The target is a MerR family transcriptional regulator from an unclassified Phenylobacterium, or possibly one domain of it. The binder, a nanobody, sits on a mostly helical site where acidic side chains lie beside nonpolar ones.

Target: MSASPEFSLTQLSRTYGVTPRAIRHYDDVGLIKPHRNRANRRRLDLAERDRLLFILRLREAGLGLGEISRIVAVGRRHGPSEQLARACDALSDRIVDLECALPPKPASVEAAVSVLKALETEMAA

Starting nanobody: EVQLVESGGGLVQAGESLRLSCAASGSISSIYFMGWYRQPPGKQREGVAAISQSGHTWYAESVKGRFAISKANAKNTVYLQMNSLRPEDTAVYYCKVYDDRGGYWGQGTQVTVSS

This is the structural model for those sequences.
Amino acid sequence: MSASPEFSLTQLSRTYGVTPRAIRHYDDVGLIKPHRNRANRRRLDLAERDRLLFILRLREAGLGLGEISRIVAVGRRHGPSEQLARACDALSDRIVDLECALPPKPASVEAAVSVLKALETEMAA
Amino acid sequence: EVQLVESGGGLVQAGESLRLSCAASGSISSIYFMGWYRQPPGKQREGVAAISQSGHTWYAESVKGRFAISKANAKNTVYLQMNSLRPEDTAVYYCKVYDDRGGYWGQGTQVTVSS
């Protein structure tokens, strides 16, 4: 009965403020796996849209793509609860590194804390 | 609001050990970071050691191998074991905690190492 929603790169870009170039890059490095429609245009299903949003949140906190790839791999292997737990650990480790960096980067710490708080709320839901 | 209580400072001779404690109390939710900073006389405050929620640790190069940070999650307490103390470790030591609302500092505890 239900149709699977799918999302164009233009729609995702307008909604979430990510460039189509960034989305294509995440596809190219294997972080997301869009399909191609009958017009040969990239489309994300709901699961891949949610994965893109997750990647964007971790990028906002300043995690590198290599670290994000390891977190996503945990999610694919062990499910979303383990993915969230691993992301929270990575963010808390980043907070330590940022707090101890010279020069200090308080705005970067605040960004990482904000994302970590949001993920913990999601994990408790 | 979170309150931090440091203890364990004092006057010691070079080569001796001290253990600092910092207990966090009050309205505590999720603690993401616990750490120790120090301010030597006439110098800027600098990081000494820190521990993350997951147990990831960081140490300043000058204290690696001599200091050890640890935590007791059930007590919201962080410890700094300071071995092989040197006169240049003389400073006011501050605890810092970061939770979901921001960072909190202790009032500091004096460590003085005489030669």

All structures and binding effects here are computed, and none has been tested by experiment. Numbering is sequential along each chain, with no antibody scheme. Every replacement is in the binder, and each mutant is built on and compared with the best design so far.

Q: Is the D100E mutant predicted to outperform the starting design?

A: No, they perform alike. This CDR3 residue rests against target K117 as either aspartate or glutamate. The longer side chain keeps the same charge and partner, which may be why so little changes. The starting design stays.

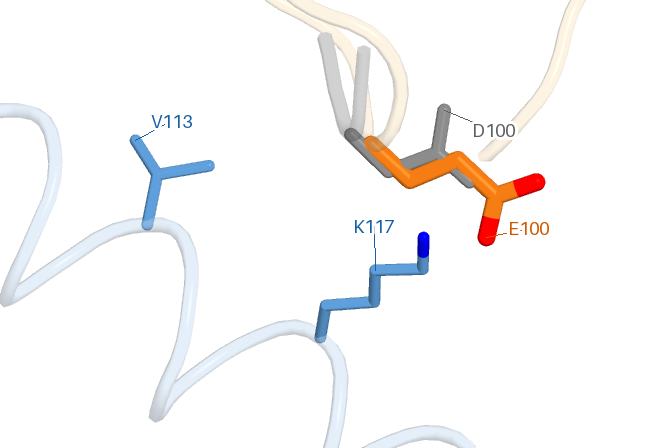
D100E beside target V113 and K117, with the old side chain gray, the new one orange and target residues blue. Here and below, any dashes link polar atoms that lie close in one sampled model; some don't hold up in repeat predictions, and the text doesn't count them.

Q: True or false: W58Y would boost predicted affinity.

A: False; it goes down. In CDR2, W58 lies against target C100. The mutant cannot be placed reliably, so its contacts offer no explanation, though the smaller, more polar tyrosine may cover that spot less well.

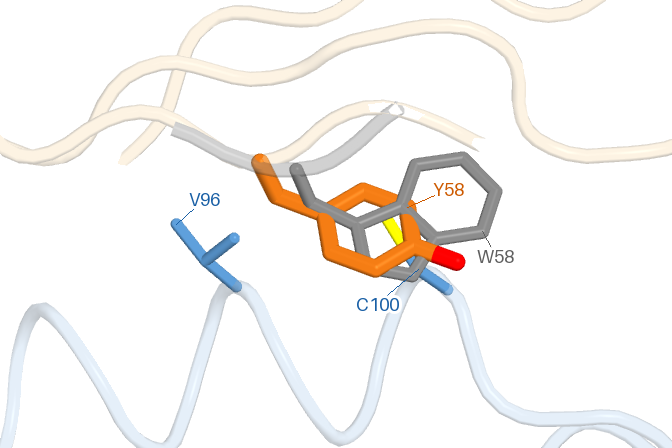
W58Y with target V96 and C100.

Q: Is F33L+D100Y predicted to be beneficial, detrimental or neutral?

A: Detrimental. F33 in CDR1 covers target I95, V96 and E99, whereas leucine meets I95 and L116 in a shifted pose. Binder Y100 only grazes target K117, and framework Y37 loses its hydrogen bond to target E99. Either replacement could be responsible.

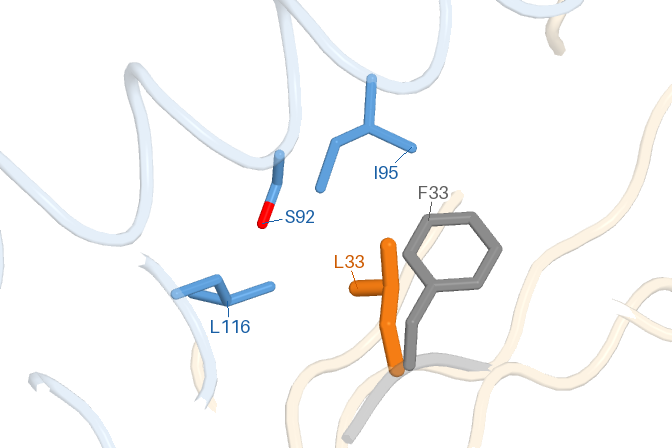
F33L with target S92, I95 and L116, the old binder laid onto the new pose.

Q: What happens to modelled binding with Y32K+W58M?

A: It probably deteriorates. Y32 in CDR1 packs against target I95, V113, L116 and E120 and hydrogen-bonds to E120. Lysine makes a salt bridge to E120 but gives up I95 and V113, while binder M58 reaches target V96 and D97 as well as C100. The new contacts may not make up for losing two aromatic side chains.

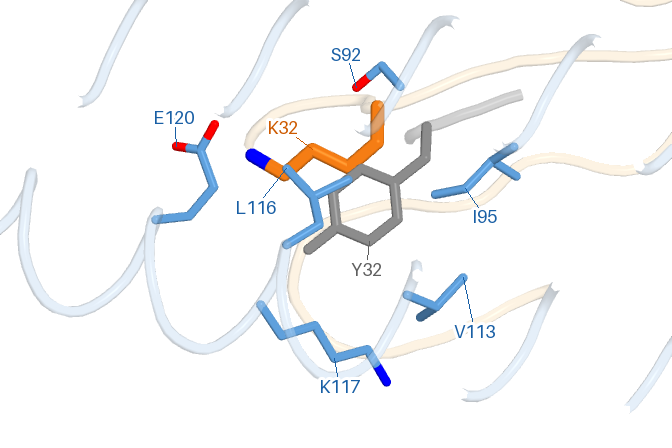
Y32K with target S92, I95, V113, L116, K117 and E120.

Q: Does F33W+Q53A outperform the best design so far in predicted binding?

A: No, it underperforms. Tryptophan keeps the phenylalanine's partners, target I95, V96 and E99, so its bulk finds nothing new. In CDR2, alanine loses Q53's hydrogen bond to target E120 and scarcely reaches S92. The two effects cannot be separated.

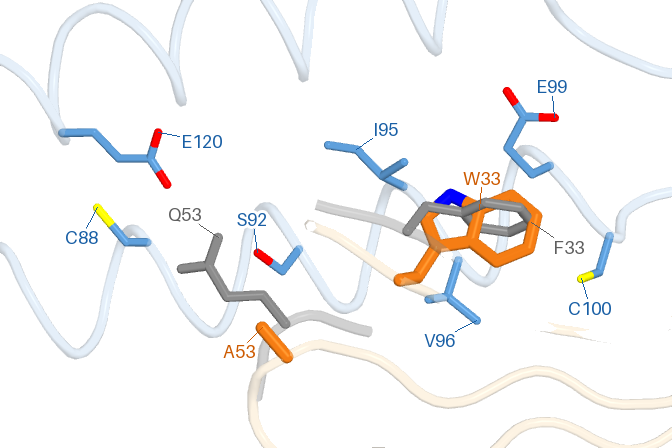
F33W+Q53A with target C88, S92, I95, V96, E99, C100 and E120.

Q: True or false: Y32F+F33D would raise predicted affinity.

A: False; it falls sharply, and no dependable pose emerges. Binder F32 lacks the hydroxyl available for bonding to target E120. Binder D33 would put a negative charge beside the target's nonpolar I95 and V96 and acidic E99. Both are plausible costs.

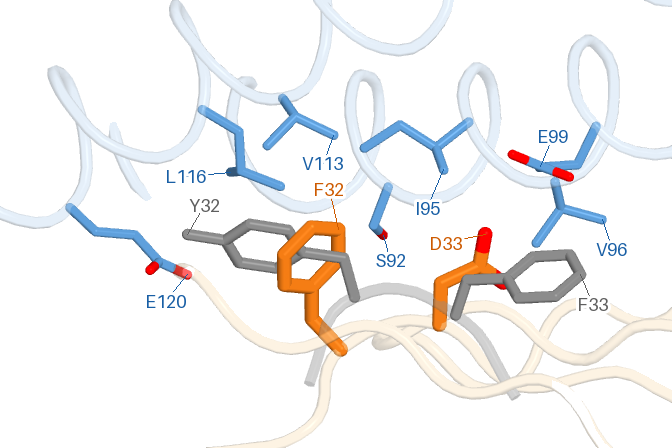
Y32F+F33D laid onto the earlier pose, near target I95, V96, E99 and E120.

Q: Which label fits the prediction for Q53L: beneficial, detrimental or neutral?

A: Neutral. Leucine gives up the hydrogen bond to target E120, but packs against target S92 and bonds to it through the backbone. The trade appears even, suggesting that the glutamine's bond is dispensable. The starting design is still the best so far.

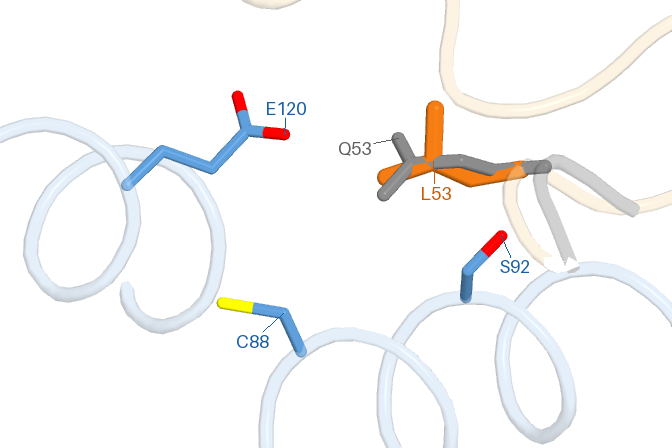
Q53L with target C88, S92 and E120.

Q: How is binding expected to respond to S52E+Y98R?

A: It probably deteriorates greatly, and the pose is uncertain. S52 in CDR2 hydrogen-bonds to target D93, which a glutamate would likely repel. Y98 in CDR3 lies on target E99, V109 and V113, a partly nonpolar surface that may suit arginine poorly.

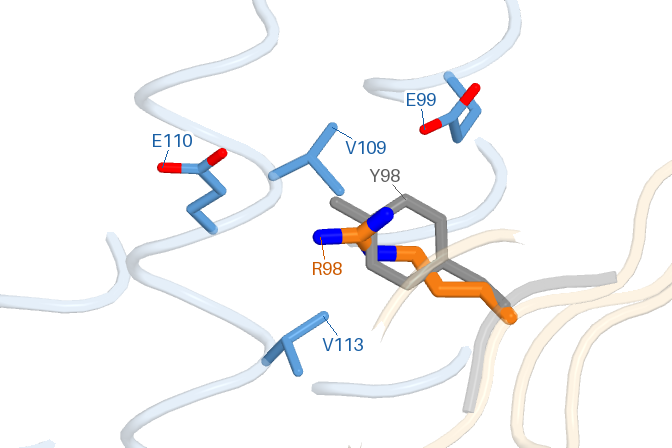
Y98R laid onto the earlier pose, with target E99, V109, E110 and V113.

Q: Is Y98F+D100T predicted to outperform the best design so far?

A: Yes, it outperforms, and both replacements carry forward. Binder F98 keeps target E99 and V113 and exchanges V109 for I95, while binder T100 only brushes target K117 and E120. Shedding a hydroxyl may suit the nonpolar patch, and shedding a negative charge may suit the acidic site, but neither is tested alone.

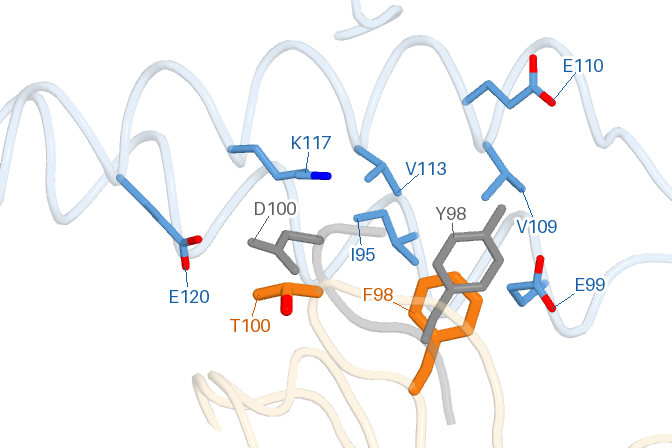
Y98F+D100T with target I95, E99, V109, E110, V113, K117 and E120.

Q: True or false: S52W+H56T would strengthen modelled binding.

A: False; it weakens greatly, leaving no trustworthy pose. In CDR2, S52 hydrogen-bonds to target D93 and H56 to target D97. Tryptophan may be too large for the serine's place, and threonine too short to stand in for histidine.

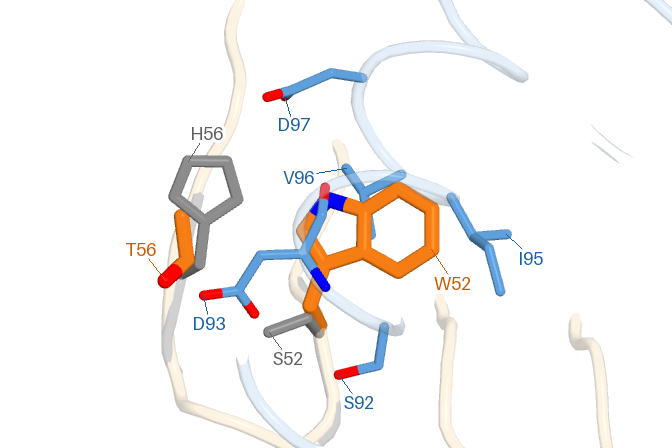
S52W+H56T laid onto the earlier pose, near target S92, D93, V96 and D97.

Q: Is the predicted effect of Q53P beneficial, detrimental or neutral?

A: Beneficial, so it is kept. In the best design so far, Q53 hydrogen-bonds to target D89 and packs against S92. Proline retains only the packing, and binder F33 gains contact with target C100. The contacts alone hardly explain the gain; proline may hold CDR2 in a suitable shape.

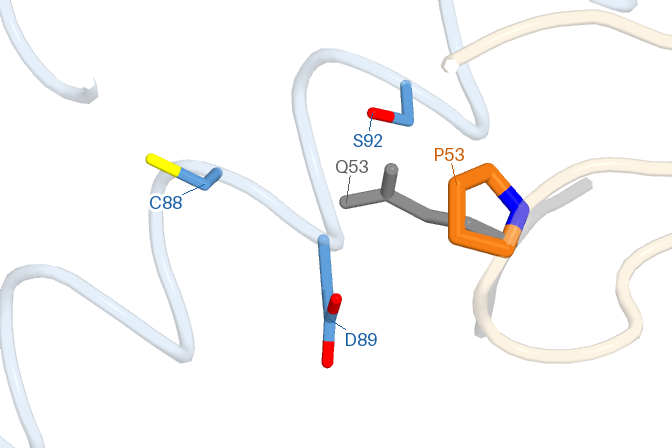
Q53P with target C88, D89 and S92.

Q: What happens to predicted binding when the binder carries A50M+S52N?

A: It probably deteriorates greatly. In CDR2, methionine packs against target V96 and C100, which alanine hardly reaches. Asparagine keeps the hydrogen bond to target D93 but loses the serine's packing on S92 and D93. The pose shifts, and binder P53 leaves target S92, perhaps because the larger side chains crowd the interface.

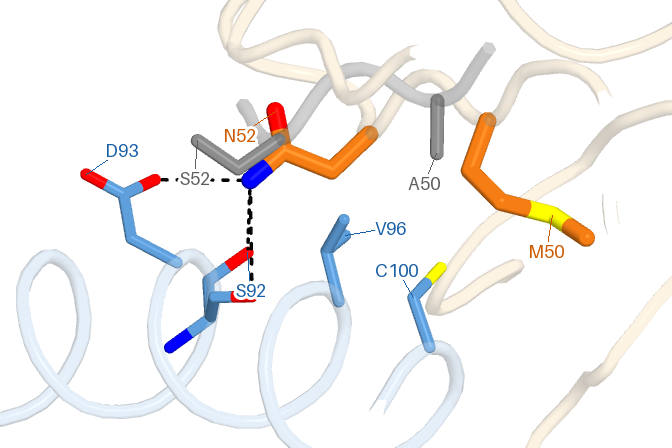
A50M+S52N with target S92, D93, V96 and C100.

Q: Should A50L+H56K outperform the best design so far in modelled binding?

A: Yes, it outperforms, and the pair is adopted. Binder L50 packs against target V96 and E99, apparently filling space that alanine leaves open. Binder K56 replaces the hydrogen bond to target D97 with a salt bridge and stays on D93, though it loses V96. Either change could supply the gain.

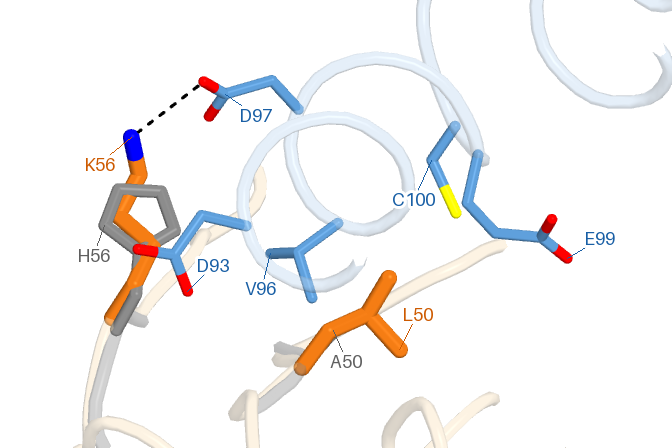
A50L+H56K with target D93, V96, D97, E99 and C100.

Q: True or false: S30T would boost computed affinity.

A: False; it stays about level, and serine is retained. This CDR1 position trades a hydrogen bond to target E120 for packing against the same residue, which suggests that the bond contributes little.

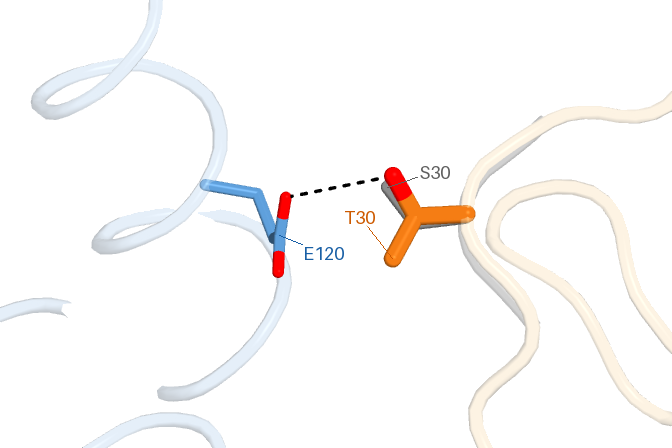
S30T with target E120.

Q: Choose a label for the predicted effect of K96N+F98M: beneficial, detrimental or neutral.

A: Strongly detrimental, with no reliable pose. In CDR3, K96 forms a salt bridge with target E99, which neutral asparagine cannot reproduce. Methionine also replaces the flat ring lying on target V113 with a flexible chain. Either loss might undermine the loop's hold.

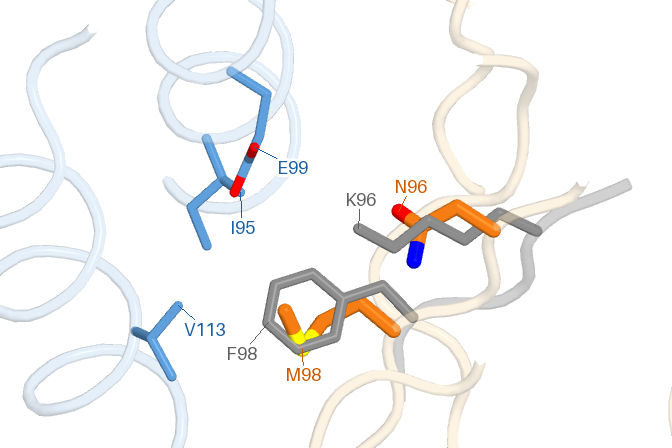
K96N+F98M with target I95, E99 and V113.

Q: What is expected to happen to binding with S30L+F33L?

A: It probably deteriorates greatly. Binder L30 reaches target C88, L116 and E120, but binder L33 only skims target I95, V96 and E99, where phenylalanine packs. Binder Y32 also loses its packing on target K117 and E120. Both mutants containing F33L fare worse, hinting that the ring matters, although each carries another replacement.

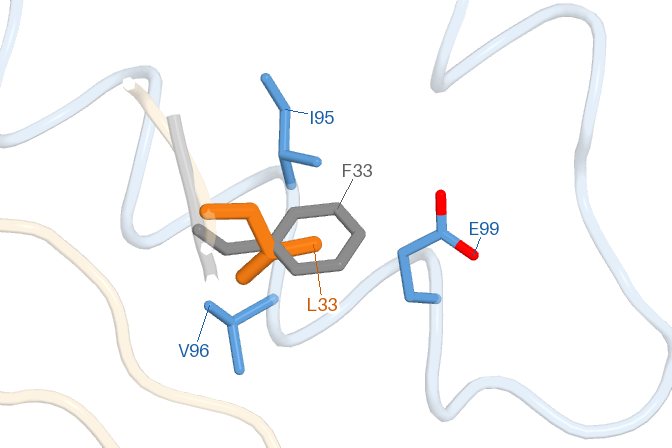
F33L with target I95, V96 and E99.

Q: Is K56H+T100K predicted to outperform the best design so far?

A: Yes, it outperforms, and both are kept. The restored histidine exchanges the salt bridge to target D97 for a hydrogen bond and packs across D93, V96 and D97. Binder K100 loses threonine's backbone bond to target K117 and only grazes K117, E120 and T121. Broader packing or a positive charge near an acidic surface could explain the gain. Either way, the salt bridge to D97 appears unnecessary.

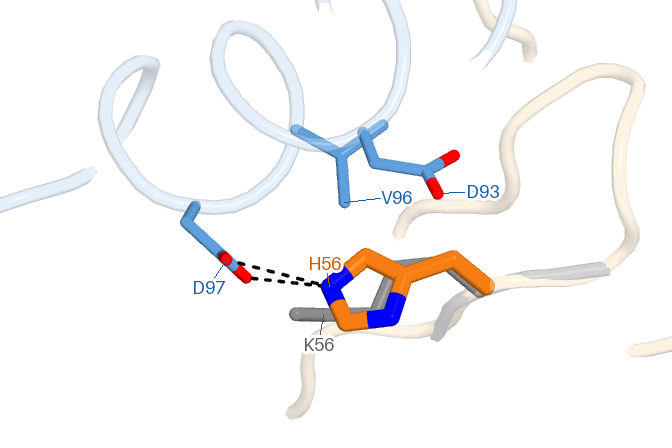
K56H with target D93, V96 and D97.

This mutant, A50L+Q53P+Y98F+D100K relative to the start, is the best overall. It is predicted to bind far better than the starting design, and its interface is modelled with confidence.

Final nanobody: EVQLVESGGGLVQAGESLRLSCAASGSISSIYFMGWYRQPPGKQREGVALISPSGHTWYAESVKGRFAISKANAKNTVYLQMNSLRPEDTAVYYCKVFDKRGGYWGQGTQVTVSS

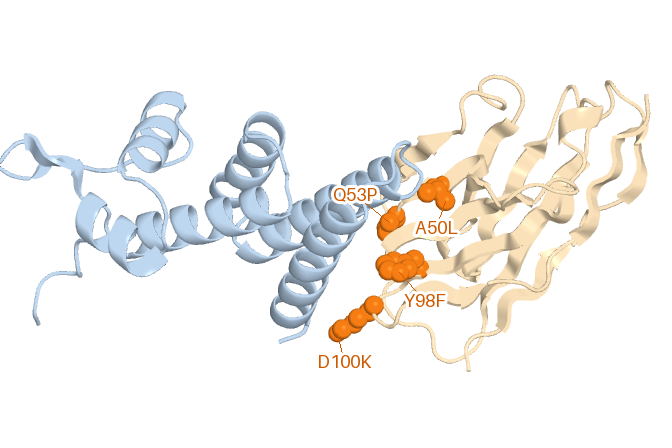
The final complex, with the target pale blue, the binder pale orange and side chains that differ from the start as orange spheres.

The predictions favor a binder that covers this target's nonpolar side chains with aromatic rings and meets its acids with hydrogen-bond donors or positive charge. Binder Y32 lies on target L116, K117 and E120, F33 on I95, V96 and E99, W58 on V96 and C100, and F98 on V113, with L50 packing beside V96. On the polar side, the small binder residues S52 and S54 bond to target D93, H56 bonds to D97, and Y37 and K96 engage E99.

Proline is favored at binder position 53, the only gain traced to a single replacement. Position 100 accepts varied side chains, and position 30 takes serine or threonine. The predictions argue against replacing the rings at binder positions 32, 33 and 58, enlarging S52, putting acids next to the target's acids, or removing the charge of binder K96. Most of these cautions come from paired replacements, so the share of each remains uncertain.